Scientist: The site on this YcfA-like protein poses a chemical problem. Serines, threonines and charged side chains lie among a few hydrophobic ones, so a binder has to cover the nonpolar surface while making up for any water it strips from polar groups.

The target sequence is: MPKFPVDAPKYKVIKSLEILGFRIVREKEHISMERINPDGTKTPLTMPNHPKIKSSTLRTICTQAGITRNDFLDAYEKA

The starting minibinder, 81 residues long, is: SNLSPRELAALQEALMQRIEAMMRRVRPLLARATERDRARVLGALYEGAEIIDDNSVSPAEAHRALREAREEAERFIRKYQ

Here is the predicted structure of the unmutated complex.
């Protein structure tokens, strides 16, 4: 099973999530993002606003947003 | 802590699976919540995951981190379910 990156740069994590359809809504202590689904509903996502994002945090972000490990890692490679 | 590296990794994985289970329960309720309450519950789950993943914390500290994250998740779920 491929591993989440260690200490991923925030900009690359954000770009990965943007590739997956999320857009930033608000940036404070946490960064709030959302994706508009085909049926018009929205999937929200919140991540820590840290310069580096730990692998355990990436795992938890993906669970929160219903993103598979493989889909995230594919986006991360392109970001 | 007296755990071998293999035993520590197994404990960390088990506790992380419990964090993920709580996140799955929280996720469908996030849209109902205020921004403050979303930040609070997600902050608690992220902090718990971070502590559990730290190889320098004791098994007792890792279990405490899970308990604190669970308390926050359950409080959130009770409010918004």
């Amino acid at each position: 099973m491929p591993k989440f990156p260690v200490d991923a740069p925030k900009y690359k994590v954000i770009k990965s999530l943007e590739i997956l359809g999320f857009r930033i809504v608000r940036e404070k202590e946490h960064i709030s993002m959302e994706r508009i689904n085909p049926d018009g509903t929205k999937t929200p996502l919140t991540m820590p606003n840290h310069p580096k994002i730990k692998s355990s945090t990436l795992r938890t972000i993906c669970t929160q947003a219903g993103i598979t490990r493989n889909d995230f890692l594919d986006a991360y490679e392109k970001a | 802590s007296n755990l071998s590296p293999r035993e520590l990794a197994a404990l960390q994985e088990a506790l992380m699976q419990r964090i993920e289970a709580m996140m799955r329960r929280v996720r469908p309720l996030l849209a109902r919540a205020t921004e403050r309450d979303r930040a609070r519950v997600l902050g608690a789950l992220y902090e718990g995951a971070e502590i559990i993943d730290d190889n320098s914390v004791s098994p007792a500290e890792a279990h405490r981190a899970l308990r604190e994250a669970r308390e926050e998740a359950e409080r959130f779920i009770r409010k918004y379910q």

How certain is what we can say about its variants?

Colleague: The structures and the effects on binding are all computed, not measured, and may be mistaken.

Scientist: Call the best design at each point the baseline, and compare each variant with it. The first trial is E35K, in the binder's second helix. What happens?

Colleague: Predicted binding is about the same, so E35 stays. The glutamate forms a salt bridge with the target's R26, whereas lysine rests against that arginine, bringing like charges together. New hydrogen bonds from the binder's A49 backbone and D53 to the target's S56 and S55 may offset the repulsion.

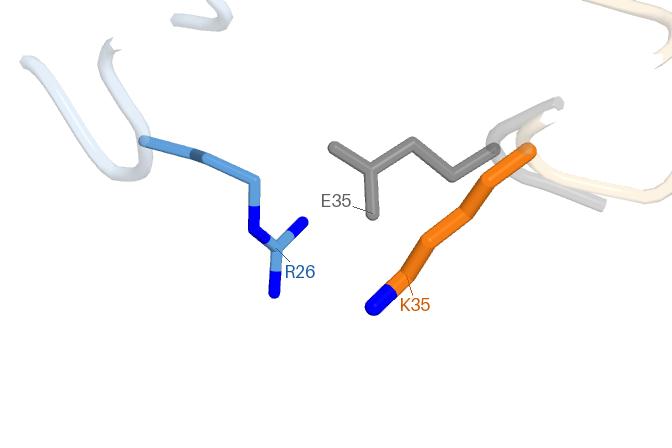
E35K is shown beside the target's R26, with the old side chain in gray, the new one in orange and the target in blue. Here and below, any dashes link polar atoms that lie close in one sampled model; only those that persist from model to model count as bonds in the text.

Scientist: What about Y46F, further along that helix?

Colleague: It is a much better predicted binder and becomes the baseline. Tyrosine lies against the target's M47, P48, T57, T60 and I61, and hydrogen-bonds to Q64 and the T46 backbone. Phenylalanine gives up those bonds but keeps the packing and extends it to T46. The binder's R27 and E35 also gain hydrogen bonds, to the target's T63 backbone and S32. Burying the hydroxyl may cost more than its bonds repay.

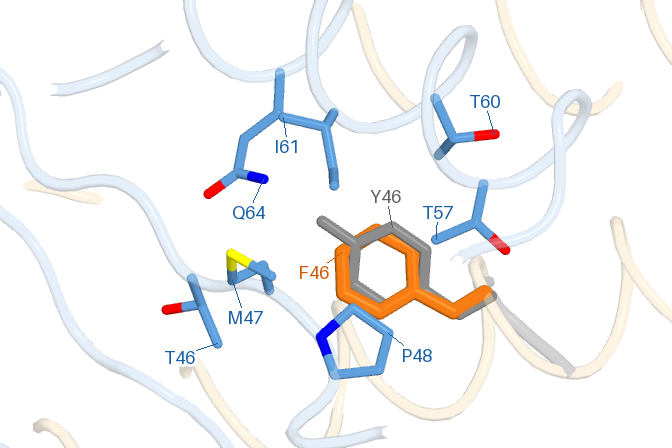
Y46F is shown among the target's T46, M47, P48, T57, T60, I61 and Q64.

Scientist: And A49G, about a turn later?

Colleague: The predicted effect is negative. Alanine brushes the target's S56 and T60, and glycine only S56. The binder's E20 and R27 also lose their hydrogen bonds to the target's T63. Glycine's flexibility may loosen the helix and disturb contacts beyond its own.

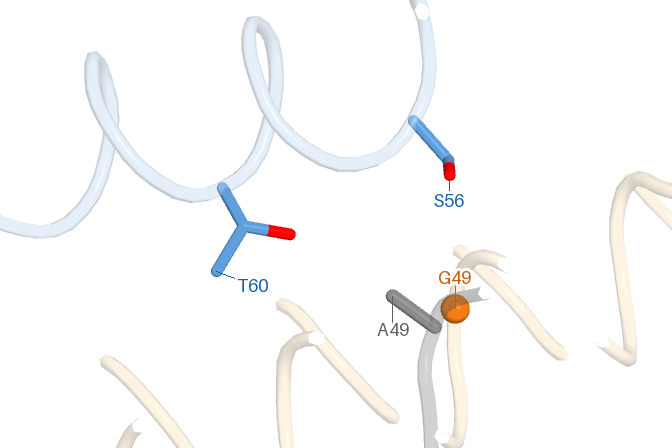
A49G is shown with the target's S56 and T60.

Scientist: How does T34I, in a binder loop, fare together with D53E in the second helix?

Colleague: That pair makes a much poorer predicted binder. In the baseline, T34 has no lasting contact with the target, and D53 sits against the target's S56. The variant cannot be placed reliably, so there are no new contacts to interpret, and neither mutation can be blamed alone.

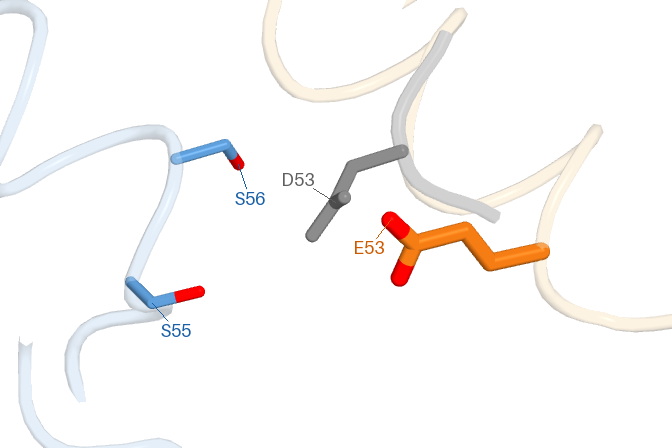
D53E is shown near the target's S55 and S56, with the variant laid onto the earlier design's pose.

Scientist: What does D53S do by itself?

Colleague: Its predicted effect is strongly negative, and aspartate stays. The shorter serine only grazes the target's S56. It also removes a negative charge, but this small contact change does not explain so large a drop.

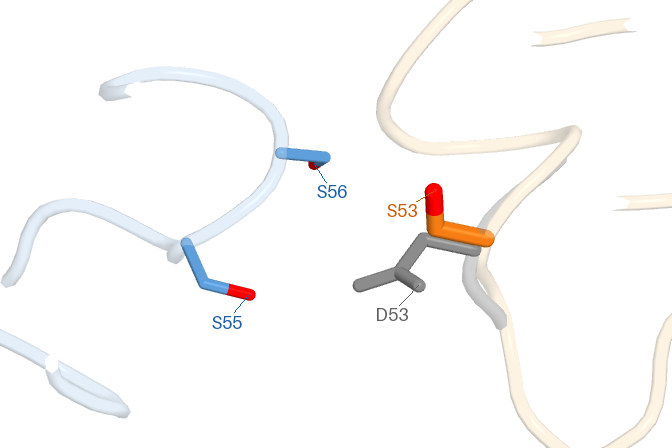
D53S is shown with the target's S55 and S56.

Scientist: The next trial combines L30F in the first helix with A39E in the second. What is the result?

Colleague: It is a much poorer predicted binder. Leucine lightly touches the target's P44 and Q64, and phenylalanine only Q64. At binder position 39, a faint contact with the target's H30 gives way to a salt bridge with R26. Meanwhile, the binder's R27 moves its hydrogen bond from the target's T63 backbone to that of Q64, and the binder's E35 loses its bond to S32. An added salt bridge does not guarantee a net gain.

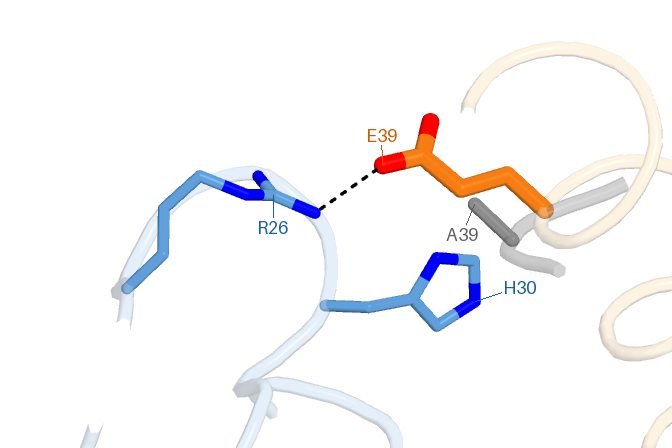
A39E is shown with the target's R26 and H30.

Scientist: What about R24F, in the first helix?

Colleague: The predicted effect is negative. Arginine lies against the target's T63, which the ring hardly reaches. A long, flexible side chain probably follows this partly polar surface better than a rigid aromatic one.

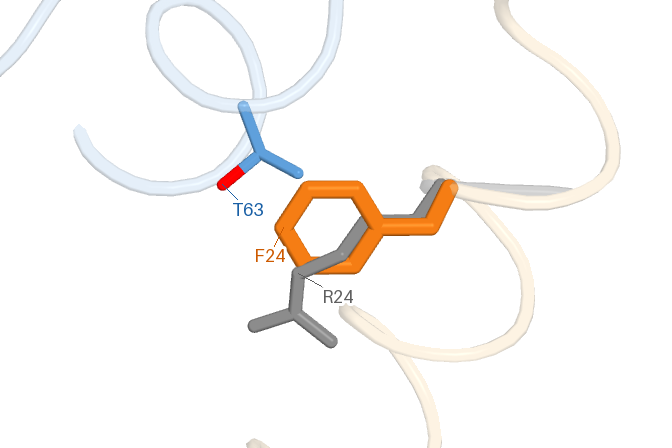
R24F is shown beside the target's T63.

Scientist: And L30F alone?

Colleague: This is a much poorer predicted binder. The light touch on the target's P44 disappears again, as do the hydrogen bonds to its T63 backbone and S32. L30F is therefore enough for a large loss without A39E, perhaps because the bulkier ring shifts how the binder's helices sit.

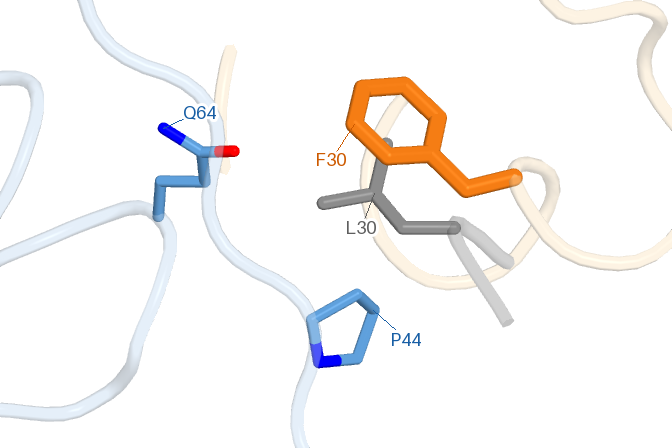
L30F is shown with the target's P44 and Q64.

Scientist: What does A39D do in the second helix?

Colleague: Its predicted effect is positive, so it joins Y46F in the baseline. Where alanine scarcely meets the target's H30, aspartate presses against it and forms a hydrogen bond. A short carboxylate seems well placed to engage the histidine ring.

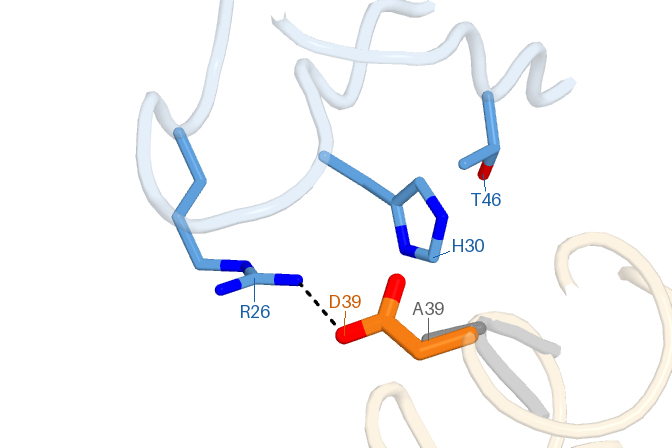
A39D is shown with the target's R26, H30 and T46.

Scientist: How about M23W in the first helix, with E35V in the second?

Colleague: Together they give a much poorer predicted binder. Methionine covers the target's T63 and Q64, while tryptophan shifts to T60 and Q64. Valine still touches the target's R26 but cannot make the salt bridge or the hydrogen bond to S32. The binder's M16 and L30 lose packing too, and its D39 comes near the like-charged E29 of the target. Either mutation, or both, could be responsible.

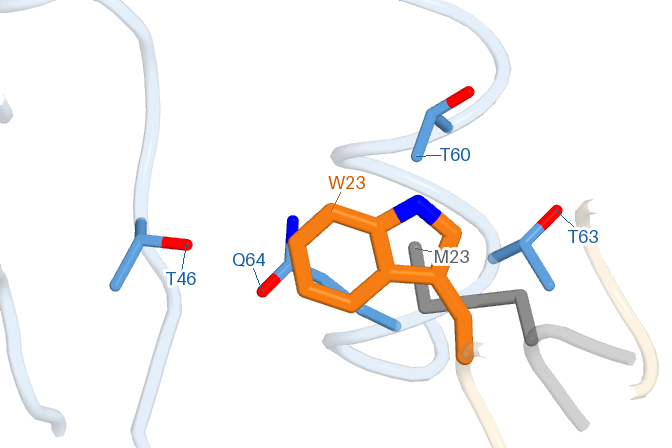
M23W is shown with the target's T46, T60, T63 and Q64.

Scientist: Back in the second helix, what happens with A49Y?

Colleague: The predicted effect is strongly negative, and no dependable bound arrangement emerges. Alanine sits just within reach of the target's S56 and T60, so tyrosine may not fit. Taken with glycine, this suggests a need for a small residue that supports a helix.

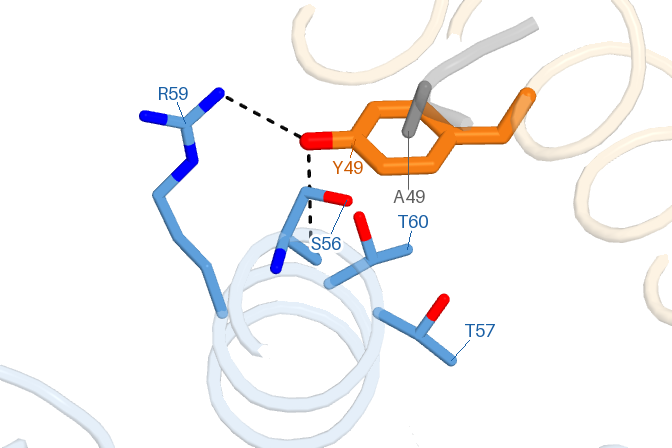
A49Y is shown with the target's S56, T57, R59 and T60.

Scientist: And I19V, in the first helix?

Colleague: Predicted binding is essentially unchanged, and the baseline keeps isoleucine. It only skims the target's T60, and valine, one carbon smaller, makes no persistent contact. That touch appears to contribute little.

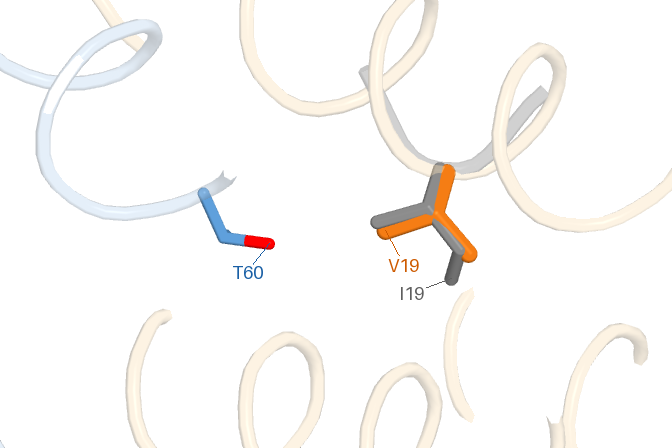
I19V is shown near the target's T60.

Scientist: What does D53S do on the present baseline?

Colleague: Here the predicted effect is neutral, and D53 stays. Serine again has less contact with the target's S56, and the binder's A31 comes away from the target's P44. This baseline differs from the earlier one only by A39D, whose extra hold may make D53 less necessary, though the contacts do not establish that.

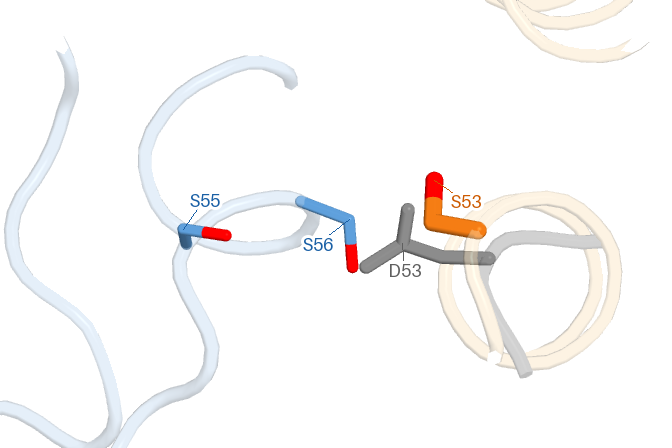
D53S is shown beside the target's S55 and S56.

Scientist: What about D39Q?

Colleague: It is a poorer predicted binder. Glutamine loses the hydrogen bond to the target's H30 and only brushes H30 and S32, although the binder's R38 gains contact with the target's P44. The longer, neutral amide seems less suited to this spot.

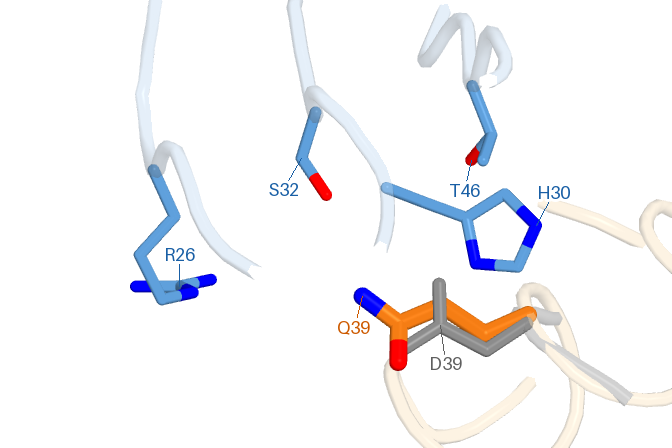
D39Q is shown with the target's R26, H30, S32 and T46.

Scientist: A turn along the second helix, how does L42H fare?

Colleague: The predicted effect is strongly negative. Leucine rests on the target's T46 and Q64. Histidine keeps the first contact and hydrogen-bonds to Q64, but the binder's L30 and A31 lose their packing, and its R27 switches from the target's T63 backbone to that of Q64. A polar ring may be costly to bury here and may displace its neighbors.

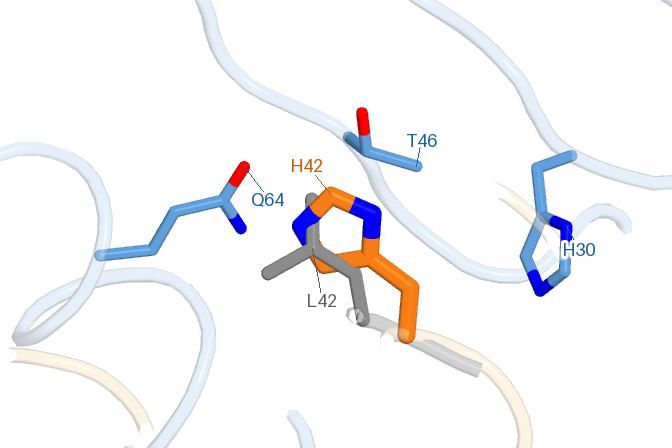
L42H is shown with the target's H30, T46 and Q64.

Scientist: And L42A, combined with E71R in the third helix?

Colleague: That is a better predicted binder, and both mutations enter the baseline. Alanine keeps contact with the target's T46 and releases Q64. The binder's R38 and A49 now settle against the target's P44 and S56, though D39 loses its hydrogen bond to the target's H30. Binder position 71 has no steady target contact either way. The smaller side chain may let the helix sit closer, but the charge change could also matter, and this trial cannot separate them.

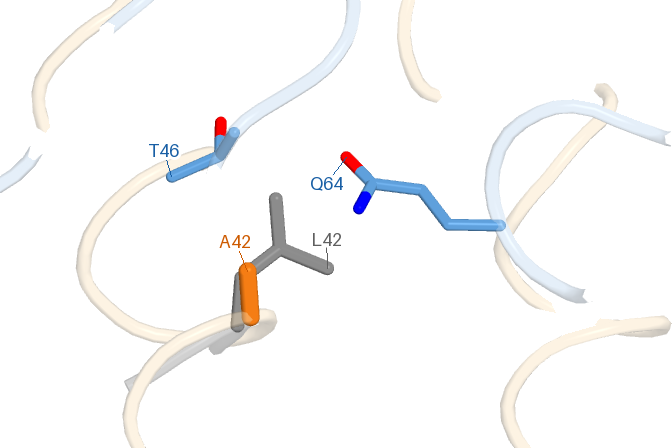
L42A is shown with the target's T46 and Q64.

Scientist: What does D39S do from there?

Colleague: Predicted binding holds about level, so D39 remains. Both side chains lie against the target's H30, while the binder's E35 trades its hydrogen bond to the target's S32 for simple packing. With aspartate's bond to H30 already absent, serine may have little to lose.

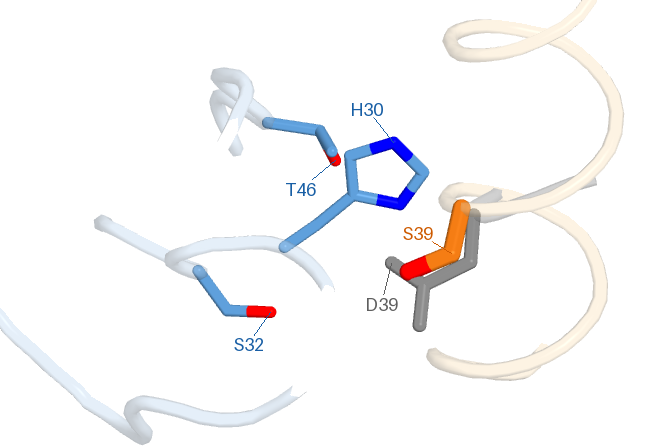
D39S is shown with the target's H30, S32 and T46.

Scientist: Which design ranks highest overall?

Colleague: The one carrying Y46F, A39D, L42A and E71R. It is a much better predicted binder than the start, and its interface is modelled with confidence.

Its sequence is: SNLSPRELAALQEALMQRIEAMMRRVRPLLARATERDRDRVAGALFEGAEIIDDNSVSPAEAHRALREARREAERFIRKYQ

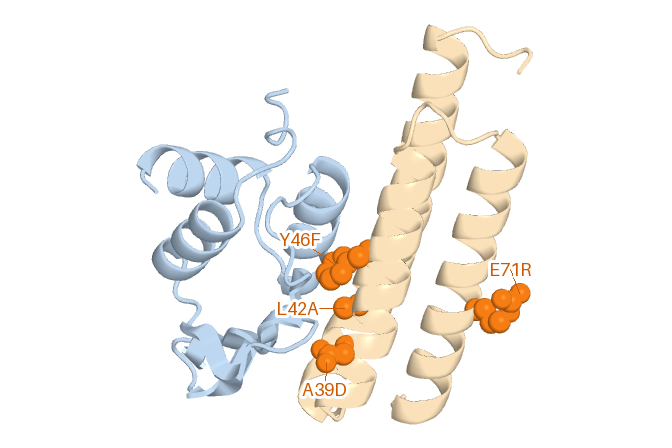
The whole complex is shown with the target in pale blue, the binder in pale orange and the side chains that differ from the start as orange spheres.

Scientist: So what does this target want from a binder?

Colleague: The predictions favor phenylalanine over tyrosine at binder position 46, against the target's patch around M47, P48 and I61. Nearby on the binder they favor alanine at 49 and, at least alongside R71, at 42. Position 39 suits a short polar residue facing the target's H30: aspartate, or equally serine in the final design.

The binder's first helix supplies the other side of the modelled interface. Its E13 and E20 pair with the target's R59, its M16 and M23 provide packing, and its R27 bonds to the target's T63 backbone, though no trial changes any of these alone. The binder's E35 pairs with the target's R26, but that bridge looks dispensable in the starting design. On the binder, it is safer to keep R24, L30 and D53, although the importance of D53 depends on the surrounding sequence.

The predictions argue against phenylalanine at binder positions 24 and 30, glutamine at 39, histidine at 42, and glycine or tyrosine at 49. They favor an added hydrogen bond or salt bridge only when the surrounding fit survives.